# A Nanobody at the Edge of an OB-Fold: A Study in Substitutions

A glutamate on a strand of the target gives this site its character: three binder side chains gather around it, two of them positively charged. The target is an OB-fold nucleic acid binding domain of the tRNA/helicase type, from Methanobacterium. The binder is a nanobody, a single antibody domain that reaches its target mainly through three loops, CDR1, CDR2 and CDR3. All structures here are modelled, and each verdict on binding is a prediction drawn from the modelled interface, not a measurement.

Target sequence: MVRRIQNNKNQGWEEVKDPEDSIWRPEAIGDEISGIYLCKETDVGIYHSNKYTLETDNGEVDVFGSAVLDKKFDDIPIGYEVKIIYQGEKPSKPPKKPFKLFQVFKRSVNPD

Starting nanobody sequence: QVQLVESGGGVVQAGGSLRLSCAASGSISNIKVMAWYRQAPGNVRRLVAAISTRRRMTNYEDSVRGRFTISRDNAENTVSLQMNSLKPEDTAIYYCNVVFRDRDTGELEQSWGQGTQVTVSS

This is the structural model for those sequences.
């Protein structure tokens, strides 16, 4: 059996397997996901959102876009490693819902 | 183990064309991204073009858009870079990069080719 030890001292790695569970849905500040950026789909679903697909250690995971994430992804090439950290919500004027804040990092795959 | 074999580099006059090729072989179950990077003297290695196998989405560095075309041969695990209208600033070592799942371990890995020199004379 191959045992997967936590990297970067993050201990709560979750296994995500089903297609319905392939969407990243952060809940607590500090929740994060990382992986290789594979593709962007536009005009997805009833809200006509962008959807970004990352290849994680445990498979493909989709991240739905937002005003915040779309701007950040504009500067990320396919094939880069991406890390997204949820930073909580900021209130909006009613009737708009609060919007989610994110910190986003990118790097090219490591050259040797 | 994975081997990347690059070919097609050389010396060409400005305005000319070259086609780079990179064939991946070895312990590969699934390729996720194939890419070309380049490195000019004194600079960091920078992405030139990438193609993902999911939806065949492509990316190009702004300075090469419209001149370079990345493509993949489905049957051969081969990525190519057609470089047209070459300029002296395209002079660099070009490196193939592949992000893939290892056939034996299932782990997500990446590999680099050895690099092939492209020199564009004015």
């Amino acid at each position: 059996m191959v045992r997967r030890i936590q990297n970067n001292k993050n201990q709560g790695w979750e296994e995500v397997k089903d297609p319905e569970d392939s969407i990243w849905r952060p809940e607590a500040i500090g929740d994060e996901i990382s992986g290789i950026y594979l593709c962007k789909e536009t005009d997805v679903g009833i809200y006509h959102s962008n959807k970004y697909t990352l290849e994680t250690d445990n498979g493909e995971v989709d991240v739905f876009g937002s005003a915040v994430l779309d701007k950040k992804f504009d500067d990320i090439p396919i094939g880069y490693e991406v890390k997204i950290i949820y930073q909580g919500e900021k209130p909006s004027k009613p009737p708009k819902k609060p919007f989610k804040l994110f910190q986003v990092f990118k790097r090219s795959v490591n050259p040797d | 183990q994975v081997q990347l074999v690059e070919s097609g580099g050389g010396v060409v006059q400005a305005g000319g064309s070259l086609r780079l090729s990179c064939a991946a072989s070895g312990s590969i179950s699934n390729i996720k991204v194939m890419a070309w990077y380049r490195q000019a003297p004194g600079n960091v290695r920078r992405l030139v073009a990438a193609i993902s196998t999911r939806r065949r989405m492509t990316n190009y560095e702004d300075s090469v858009r419209g001149r370079f075309t990345i493509s993949r041969d489905n049957a051969e695990n081969t990525v190519s870079l057609q470089m047209n209208s070459l300029k002296p600033e395209d002079t660099a070592i070009y490196y193939c990069n592949v992000v893939f799942r290892d056939r034996d371990t299932g782990e997500l890995e990446q590999s680099w080719g050895q690099g092939t020199q492209v020199t564009v004379s004015s």

Residues are numbered sequentially along each chain, not by an antibody scheme. The central glutamate is target Glu55. In the starting model, binder Lys32 (CDR1) and Arg101 (CDR3) form salt bridges with it, and binder Leu108 (CDR3) packs against it. CDR2 lies along target Leu38, Cys39 and Glu41 and reaches target Ile78, while framework Trp112 covers target Val109, Asn110 and Pro111. Each trial below alters the best design so far, called the parent.

## 1. Asparagine 59 to leucine

Binder Asn59, in CDR2, packs on target Pro77 and Ile78, and its side chain hydrogen-bonds to the backbone of Ile78. The substitution offers a greasy side chain of similar size. Relative to the parent, predicted binding deteriorates sharply, and the parent stands. Leu59 still packs on Pro77 and Ile78, but the hydrogen bond is gone, as leucine has no polar group to make it. That loss probably contributes, though the contacts alone hardly explain so large a drop.

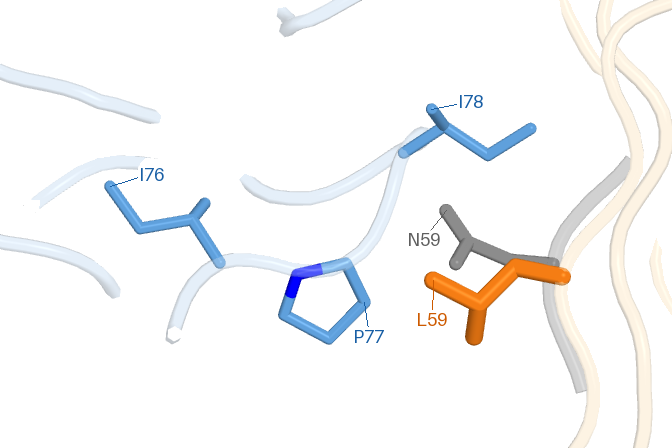
Asparagine 59 to leucine, with the old side chain in gray, the new one in orange and target residues Ile76, Pro77 and Ile78 in blue. Here and below, any dashes link polar atoms that lie close in one sampled model; the text counts only contacts that most of the models share.

## 2. Arginine 54 to aspartate, asparagine 59 to glutamine

Arg54, in CDR2, packs on target Cys39, Thr53 and Glu60 and forms a salt bridge with Glu60, though it also lies near the like-charged target Lys51. Asn59 has the contacts described above. The paired substitution is predicted to compromise affinity for the target, and the parent is kept. Asp54 makes no steady contact, while Gln59 keeps the hydrogen bond to Ile78. Binder Lys32 also loses its salt bridge with Glu60. A likely factor is charge: aspartate brings a negative group to a neighborhood that already holds Glu60. The pair is not separated, however.

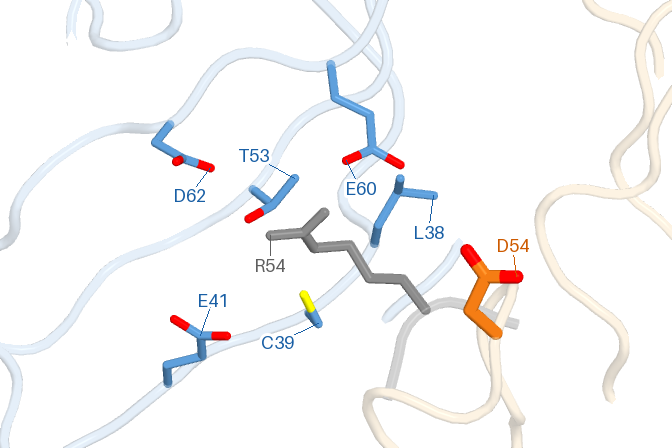
Arginine 54 to aspartate, shown with target residues Leu38, Cys39, Glu41, Thr53, Glu60 and Asp62.

## 3. Lysine 32 to arginine, serine 52 to phenylalanine, arginine 55 to glutamine

Lys32 pairs with target Glu55 and Glu60. Ser52, in CDR2, packs on target Leu38 and hydrogen-bonds to its backbone through its side chain. Arg55, its neighbor in CDR2, packs on Cys39 and Glu41 and forms a salt bridge with Glu41. If all three substitutions are engineered into this binder, the target is expected to find it a much looser partner; the parent remains. The model gives no dependable placement, so new contacts cannot be read. Phenylalanine is far bulkier than serine and cannot replace its hydrogen bond, a plausible difficulty, but the trial cannot say which change does the harm.

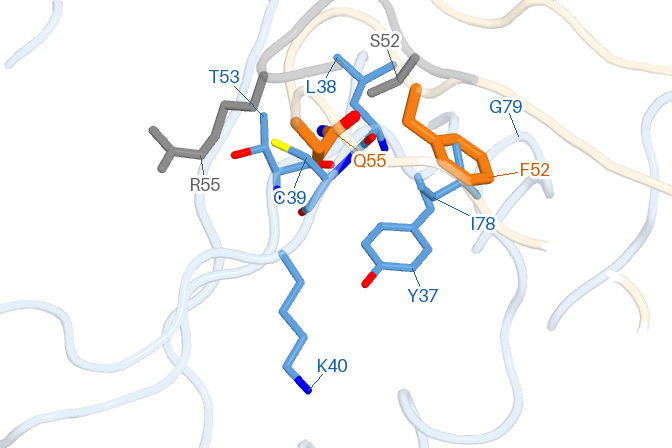
Serine 52 to phenylalanine and arginine 55 to glutamine, with the variant laid onto the parent's pose near target residues Tyr37, Leu38, Cys39, Lys40, Thr53, Ile78 and Gly79.

## 4. Arginine 55 to phenylalanine, arginine 101 to tyrosine, leucine 108 to phenylalanine

Arg55 holds target Glu41. Arg101, in CDR3, forms a salt bridge with target Glu55, and its side chain hydrogen-bonds to the backbone of Thr56 and Asp57. Leu108 packs on Glu55. Introduced into the parent, the three aromatic substitutions produce a large predicted loss in binding, and they are not carried forward. The modelled arrangement is too uncertain to assign contacts. Two positive charges facing acidic target residues have been removed, which probably matters, although the three effects stay entangled.

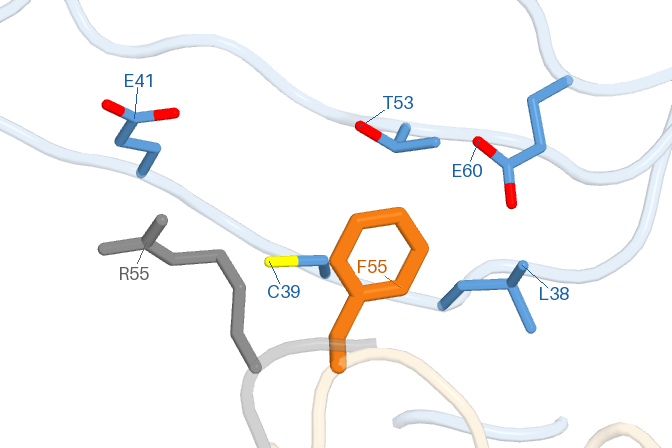
Arginine 55 to phenylalanine, shown with target residues Leu38, Cys39, Glu41, Thr53 and Glu60.

## 5. Alanine 50 to asparagine

Ala50 sits in CDR2, where its small side chain packs on target Ile78. It is the asparagine variant whose binding is assessed here, and that binding is predicted to be far weaker than the parent's. The parent is retained. No trustworthy pose emerges, so the fate of the Ile78 contact is unknown. Asparagine is both larger and more polar than alanine, and either property could sit badly against a hydrophobic isoleucine.

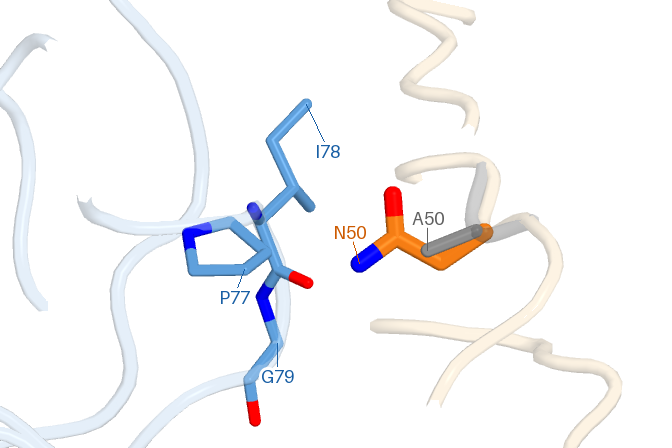
Alanine 50 to asparagine, with the variant laid onto the parent's pose beside target residues Pro77, Ile78 and Gly79.

## 6. Arginine 101 to phenylalanine

This trial returns to Arg101, with its salt bridge to target Glu55 and its hydrogen bonds to the backbone of Thr56 and Asp57. Relative to the parent, modelled binding with phenylalanine deteriorates greatly, and the parent stands. The new ring's position is not reliably resolved. Here the substitution is alone, so the predicted cost belongs to this position: phenylalanine has neither the charge to answer Glu55 nor a polar group for the neighboring backbone, which is the likely reason.

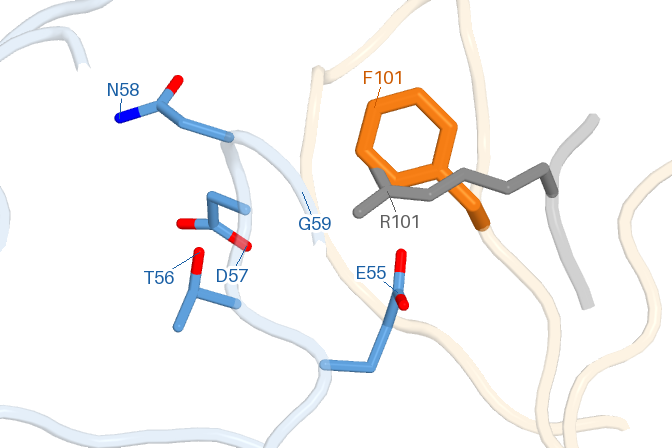
Arginine 101 to phenylalanine, with the variant laid onto the parent's pose near target residues Glu55, Thr56, Asp57, Asn58 and Gly59.

## 7. Lysine 32 to arginine, arginine 54 to tyrosine, asparagine 59 to tryptophan

Lys32 pairs with target Glu55 and Glu60, Arg54 pairs with Glu60, and Asn59 packs on Pro77 and Ile78 while hydrogen-bonding to the latter's backbone. The triple substitution is predicted to spare affinity for the target. With no gain, the parent is kept. Arg32 preserves both salt bridges and adds packing on target Leu38; Tyr54 packs on Leu38, Cys39 and Thr53; Trp59 keeps its packing but not the hydrogen bond. One reading is that new hydrophobic contact offsets the lost polar ones, though gains and losses at single positions may be hidden in the total.

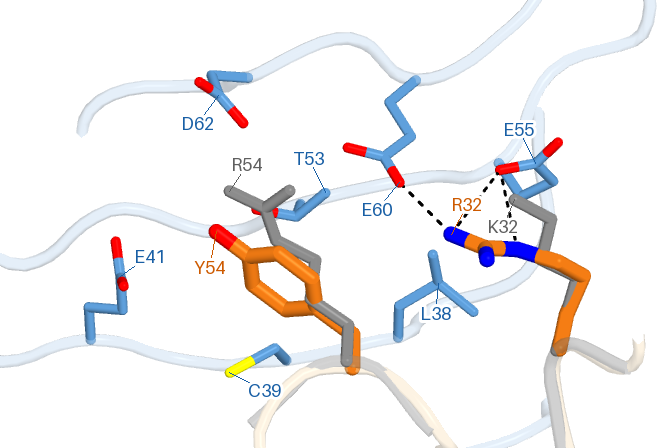
Arginine 54 to tyrosine and lysine 32 to arginine, shown with target residues Leu38, Cys39, Glu41, Thr53, Glu55, Glu60 and Asp62.

## 8. Arginine 54 to leucine, arginine 101 to asparagine

Both arginines face acid: Arg54 pairs with target Glu60, and Arg101 pairs with Glu55 and hydrogen-bonds to the backbone beyond it. If both substitutions are engineered into this binder, the target is expected to find it a looser partner, so the parent remains. Leu54 packs well on Leu38, Cys39 and Thr53, but Asn101 only grazes Glu55. The shorter, uncharged asparagine cannot form the salt bridge, which is the more visible deficit, though the trial does not isolate it.

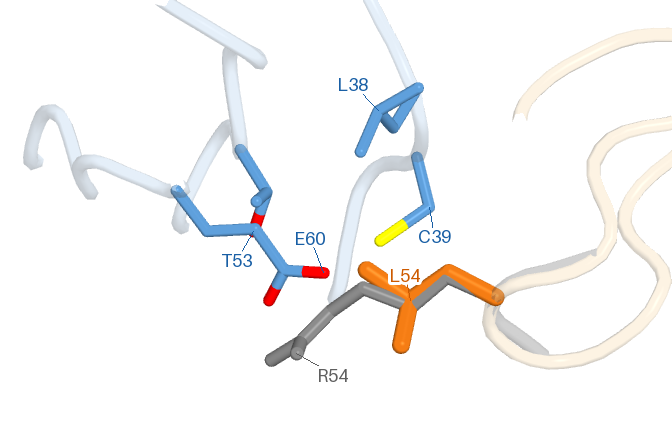
Arginine 54 to leucine, with the old binder laid onto the new pose near target residues Leu38, Cys39, Thr53 and Glu60.

## 9. Arginine 55 to glycine, valine 99 to isoleucine

Arg55 packs on target Cys39 and Glu41 and forms a salt bridge with Glu41. Val99, in CDR3, packs on target Ile36. Introduced into the parent, the pair produces no net change in predicted binding and is not carried forward. Ile99 now packs on Ile36, Gly79 and Val109, while Gly55 makes only marginal contact with Glu60, and the binder settles in a different pose. Wider hydrophobic contact at 99 may be balancing the charge lost at 55, but this trial alone cannot show it.

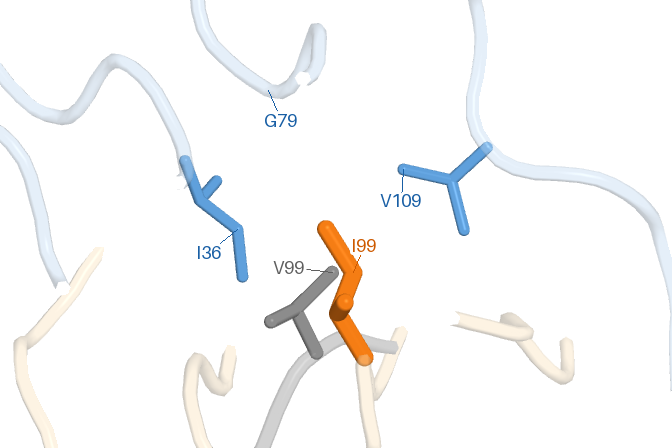
Valine 99 to isoleucine, shown with target residues Ile36, Gly79 and Val109.

## 10. Asparagine 59 to proline

Asn59 again gives up its packing partner role at target Pro77 and Ile78, and its hydrogen bond to the backbone of Ile78, this time to a proline. It is a variant whose binding is predicted to be far weaker than the parent's, and the parent is retained. The model does not commit to a placement, so contacts cannot be compared. Proline's ring restricts the backbone, and a distorted CDR2 is a reasonable suspicion, not an observation.

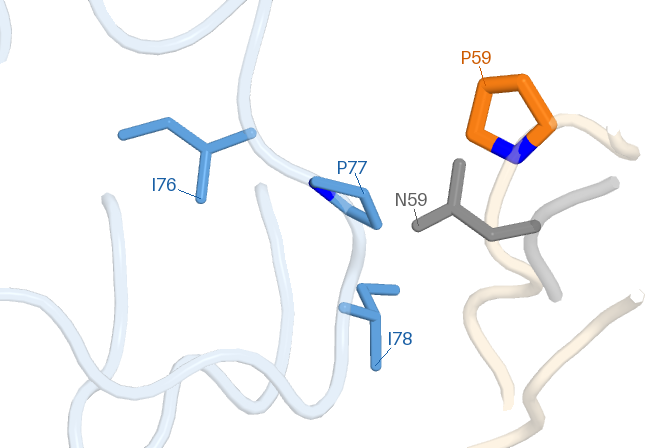
Asparagine 59 to proline, shown with target residues Ile76, Pro77 and Ile78.

## 11. Leucine 108 to phenylalanine

Leu108, in CDR3, packs on target Glu55; here its substitution stands alone. Relative to the parent, predicted binding deteriorates, and the parent stands. Phe108 keeps the contact with Glu55 and adds one with target Ile36, while binder Arg54 loses its packing on Thr53. More contact at the altered residue therefore does not mean a better prediction. The larger ring may crowd its surroundings, but the contacts do not settle the matter.

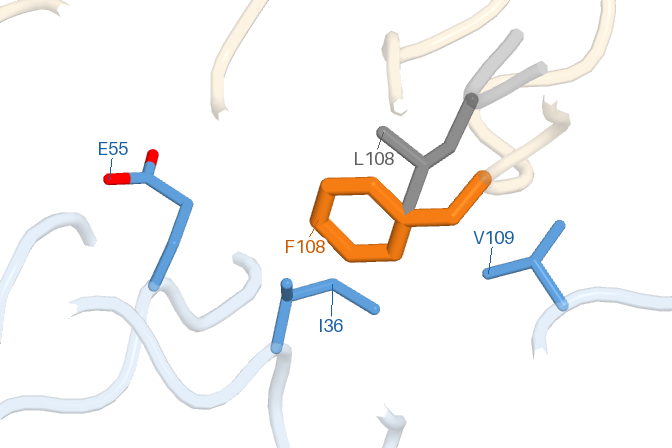
Leucine 108 to phenylalanine, with the old binder laid onto the new pose near target residues Ile36, Glu55 and Val109.

## 12. Valine 33 to serine, asparagine 59 to valine, valine 99 to tryptophan

Val33, in CDR1, packs on target Ile78 and Gly79. Asn59 packs on Pro77 and Ile78 and hydrogen-bonds there, and Val99 packs on Ile36. The triple substitution is predicted to compromise affinity for the target, and the parent is kept. Trp99 gains target Val109, but Ser33 has only a faint touch on Leu38, and Val59 retains Ile78 alone. The pose shifts, and binder Leu47 and Ala50 lose their packing on the Pro77 to Tyr80 stretch. Reduced hydrophobic contact there is a likely cause, with no single substitution to blame.

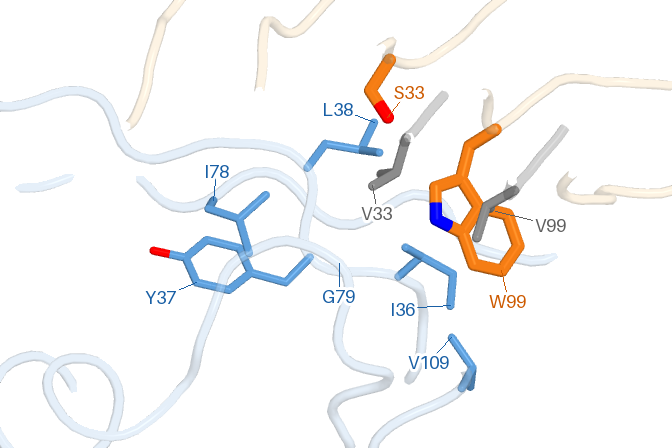
Valine 99 to tryptophan and valine 33 to serine, shown with target residues Ile36, Tyr37, Leu38, Ile78, Gly79 and Val109.

## 13. Valine 99 to isoleucine

Val99 packs on target Ile36, and the substitution now comes without company. If it is engineered into this binder, the target is expected to find it a tighter partner, and this variant becomes the new parent. Ile99 packs on Ile36, Gly79 and Val109, and binder Tyr37 gains a hydrogen bond with target Ser108. Isoleucine is slightly larger than valine and equally nonpolar, so fuller hydrophobic contact is the likely benefit. Set beside trial 9, the result suggests that glycine at 55 carries a cost.

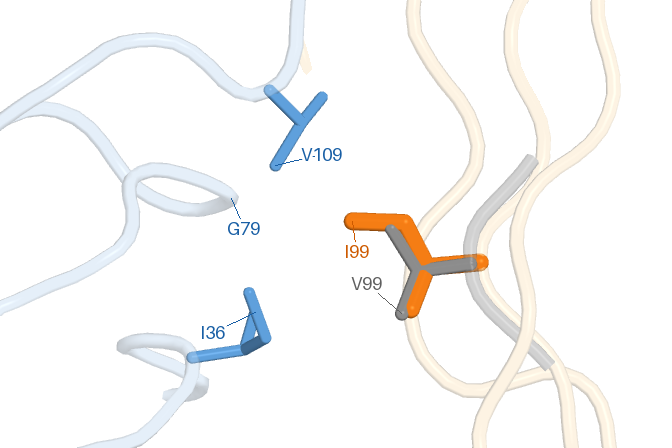
Valine 99 to isoleucine, shown with target residues Ile36, Gly79 and Val109.

## 14. Serine 52 to arginine, arginine 55 to lysine, asparagine 59 to serine

In the new parent, Ser52 still packs on target Leu38 and hydrogen-bonds to its backbone, Arg55 pairs with Glu41, and Asn59 keeps its contacts with Pro77 and Ile78. Introduced into this parent, the three substitutions produce a large predicted loss in binding, and the parent remains. Without a dependable pose, the new contacts are unknown. Arginine is much larger than serine and may not fit beside Leu38, but the other two changes cannot be cleared on this evidence.

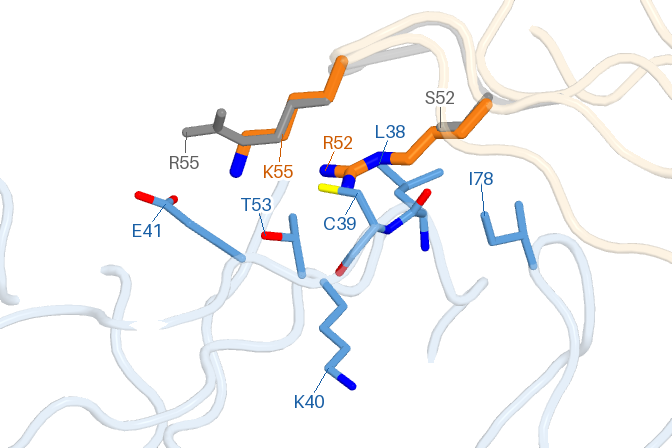
Serine 52 to arginine and arginine 55 to lysine, with the variant laid onto the parent's pose near target residues Leu38, Cys39, Lys40, Glu41, Thr53 and Ile78.

## 15. Threonine 53 to aspartate, methionine 57 to alanine

Both positions lie in CDR2. Binder Thr53 makes no steady contact, while Met57 packs on target Cys39, Lys40 and Ile78. It is the double variant whose binding is assessed here, and that binding is predicted to be stronger than the parent's. It becomes the new parent. Ala57 keeps only Cys39, Asp53 lies near the like-charged target Glu60, and Asn59 loses its hydrogen bond to Ile78; the one gain is Lys32 packing on Leu38. These contacts do not explain the improvement, and neither substitution can claim it.

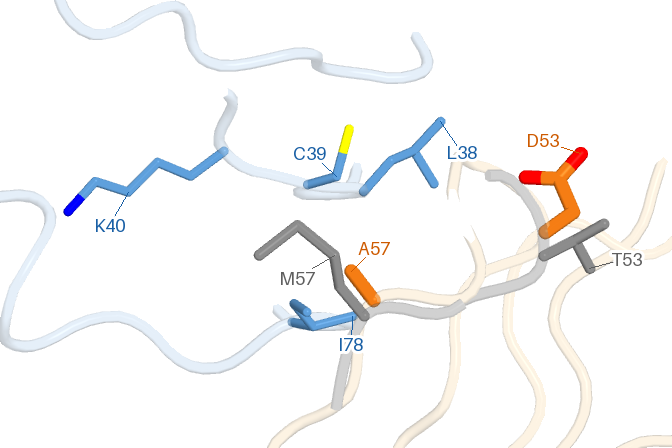
Methionine 57 to alanine and threonine 53 to aspartate, shown with target residues Leu38, Cys39, Lys40 and Ile78.

## 16. Serine 52 to arginine

Ser52 packs on target Leu38 and hydrogen-bonds to its backbone, and arginine now replaces it alone. Relative to the parent, predicted binding deteriorates severely, and the parent stands. Arg52 packs on target Cys39 and Thr53, hydrogen-bonds to Thr53 and forms a salt bridge with Glu60, but the whole pose differs. The likely lesson is one of size: a long charged side chain finds partners of its own, yet only in an arrangement the model rates poorly.

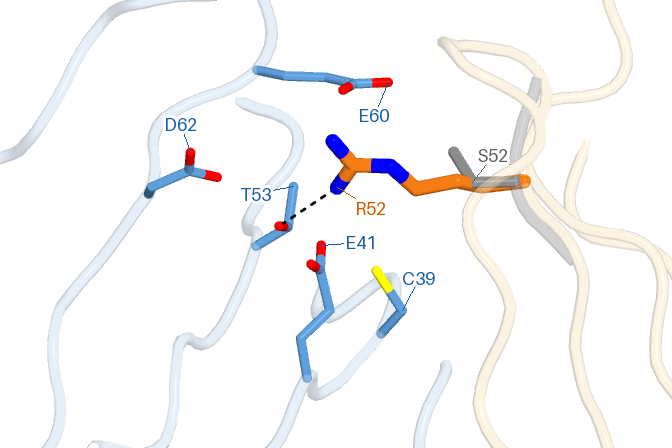
Serine 52 to arginine, with the old binder laid onto the new pose near target residues Cys39, Glu41, Thr53, Glu60 and Asp62.

## 17. Arginine 54 to valine, arginine 55 to lysine, asparagine 59 to glycine

In this parent, Arg54 packs on target Leu38 and Cys39 and pairs with Glu60, still close to the like-charged Lys51. Arg55 packs on Glu41, and Asn59 packs on Pro77 and Ile78 without its former hydrogen bond. The triple substitution is predicted to boost affinity for the target, and it becomes the new parent. Val54 keeps Leu38 and Cys39, Lys55 packs on Cys39 and Glu41 with a salt bridge to Glu41, and Gly59 scarcely meets Ile78. Ile99 gives up Gly79. A nonpolar residue against Leu38 and Cys39, free of the repulsion from Lys51, may help, but the credit cannot be divided.

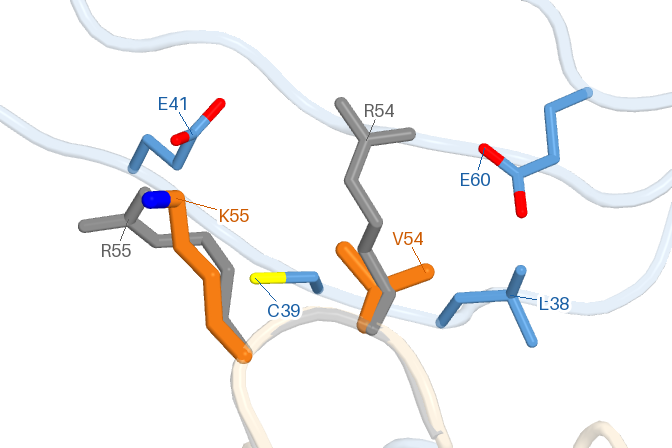
Arginine 54 to valine and arginine 55 to lysine, with the old binder laid onto the new pose near target residues Leu38, Cys39, Glu41 and Glu60.

## 18. Serine 52 to valine, glutamate 109 to tyrosine

Ser52 retains its packing and hydrogen bond at target Leu38; Glu109, in CDR3, has no steady contact. If both substitutions are engineered into this binder, the target is expected to find it a much looser partner, and the parent is kept. The pose is unreliable, so contacts go unread. Valine is close to serine in size but cannot make its hydrogen bond, a probable weakness, though tyrosine 109 may share the blame.

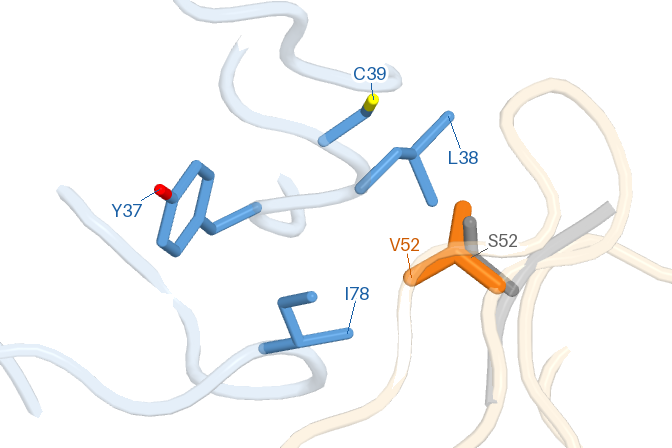
Serine 52 to valine, with the variant laid onto the parent's pose near target residues Tyr37, Leu38, Cys39 and Ile78.

## The best design

The parent left standing is the design from trial 17. It differs from the start by aspartate 53, valine 54, lysine 55, alanine 57, glycine 59 and isoleucine 99, and its predicted binding is far stronger than the starting design's.

Final nanobody sequence: QVQLVESGGGVVQAGGSLRLSCAASGSISNIKVMAWYRQAPGNVRRLVAAISDVKRATGYEDSVRGRFTISRDNAENTVSLQMNSLKPEDTAIYYCNVIFRDRDTGELEQSWGQGTQVTVSS

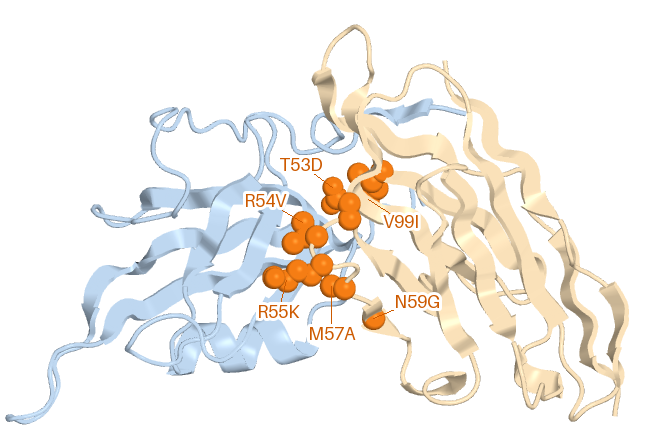
The whole final complex, with the target in pale blue, the binder in pale orange and the side chains that differ from the start as orange spheres.

## What this target wants from a binder

The predictions favor a binder that answers the target's acidic residues with positive charge. Arginine at 101, facing Glu55 and the backbone of Thr56 and Asp57, is the clearest case: phenylalanine alone is predicted to be very costly, and tyrosine and asparagine fail in company. A positive residue at 32 suits Glu55 and Glu60, with lysine in the best design and arginine tolerated in one combination. At 55, lysine or arginine suits Glu41, while glycine appears to give ground.

Around these charges, the predictions favor close, modest hydrophobic contact. Isoleucine at 99 is the best-supported improvement, resting against Ile36 and Val109. Leucine at 108 is preferred to phenylalanine, and small alanine at 50 to asparagine. At 54, a nonpolar residue can serve against Leu38 and Cys39, as valine does in the best design, whereas aspartate accompanies a loss.

Serine at 52 deserves protection: it is small and hydrogen-bonds to the backbone of Leu38, and every replacement tried, including arginine alone, comes with a large predicted loss. Position 59 is subtler. Leucine and proline are poor there on their own, yet glycine belongs to the best design, so its value may depend on its neighbors. The gains that came with aspartate 53 and alanine 57 also remain shared and unexplained. Above all, the predictions advise against bulk beside Leu38, against giving up the charge that meets Glu55, and against judging a substitution by how many new contacts it makes.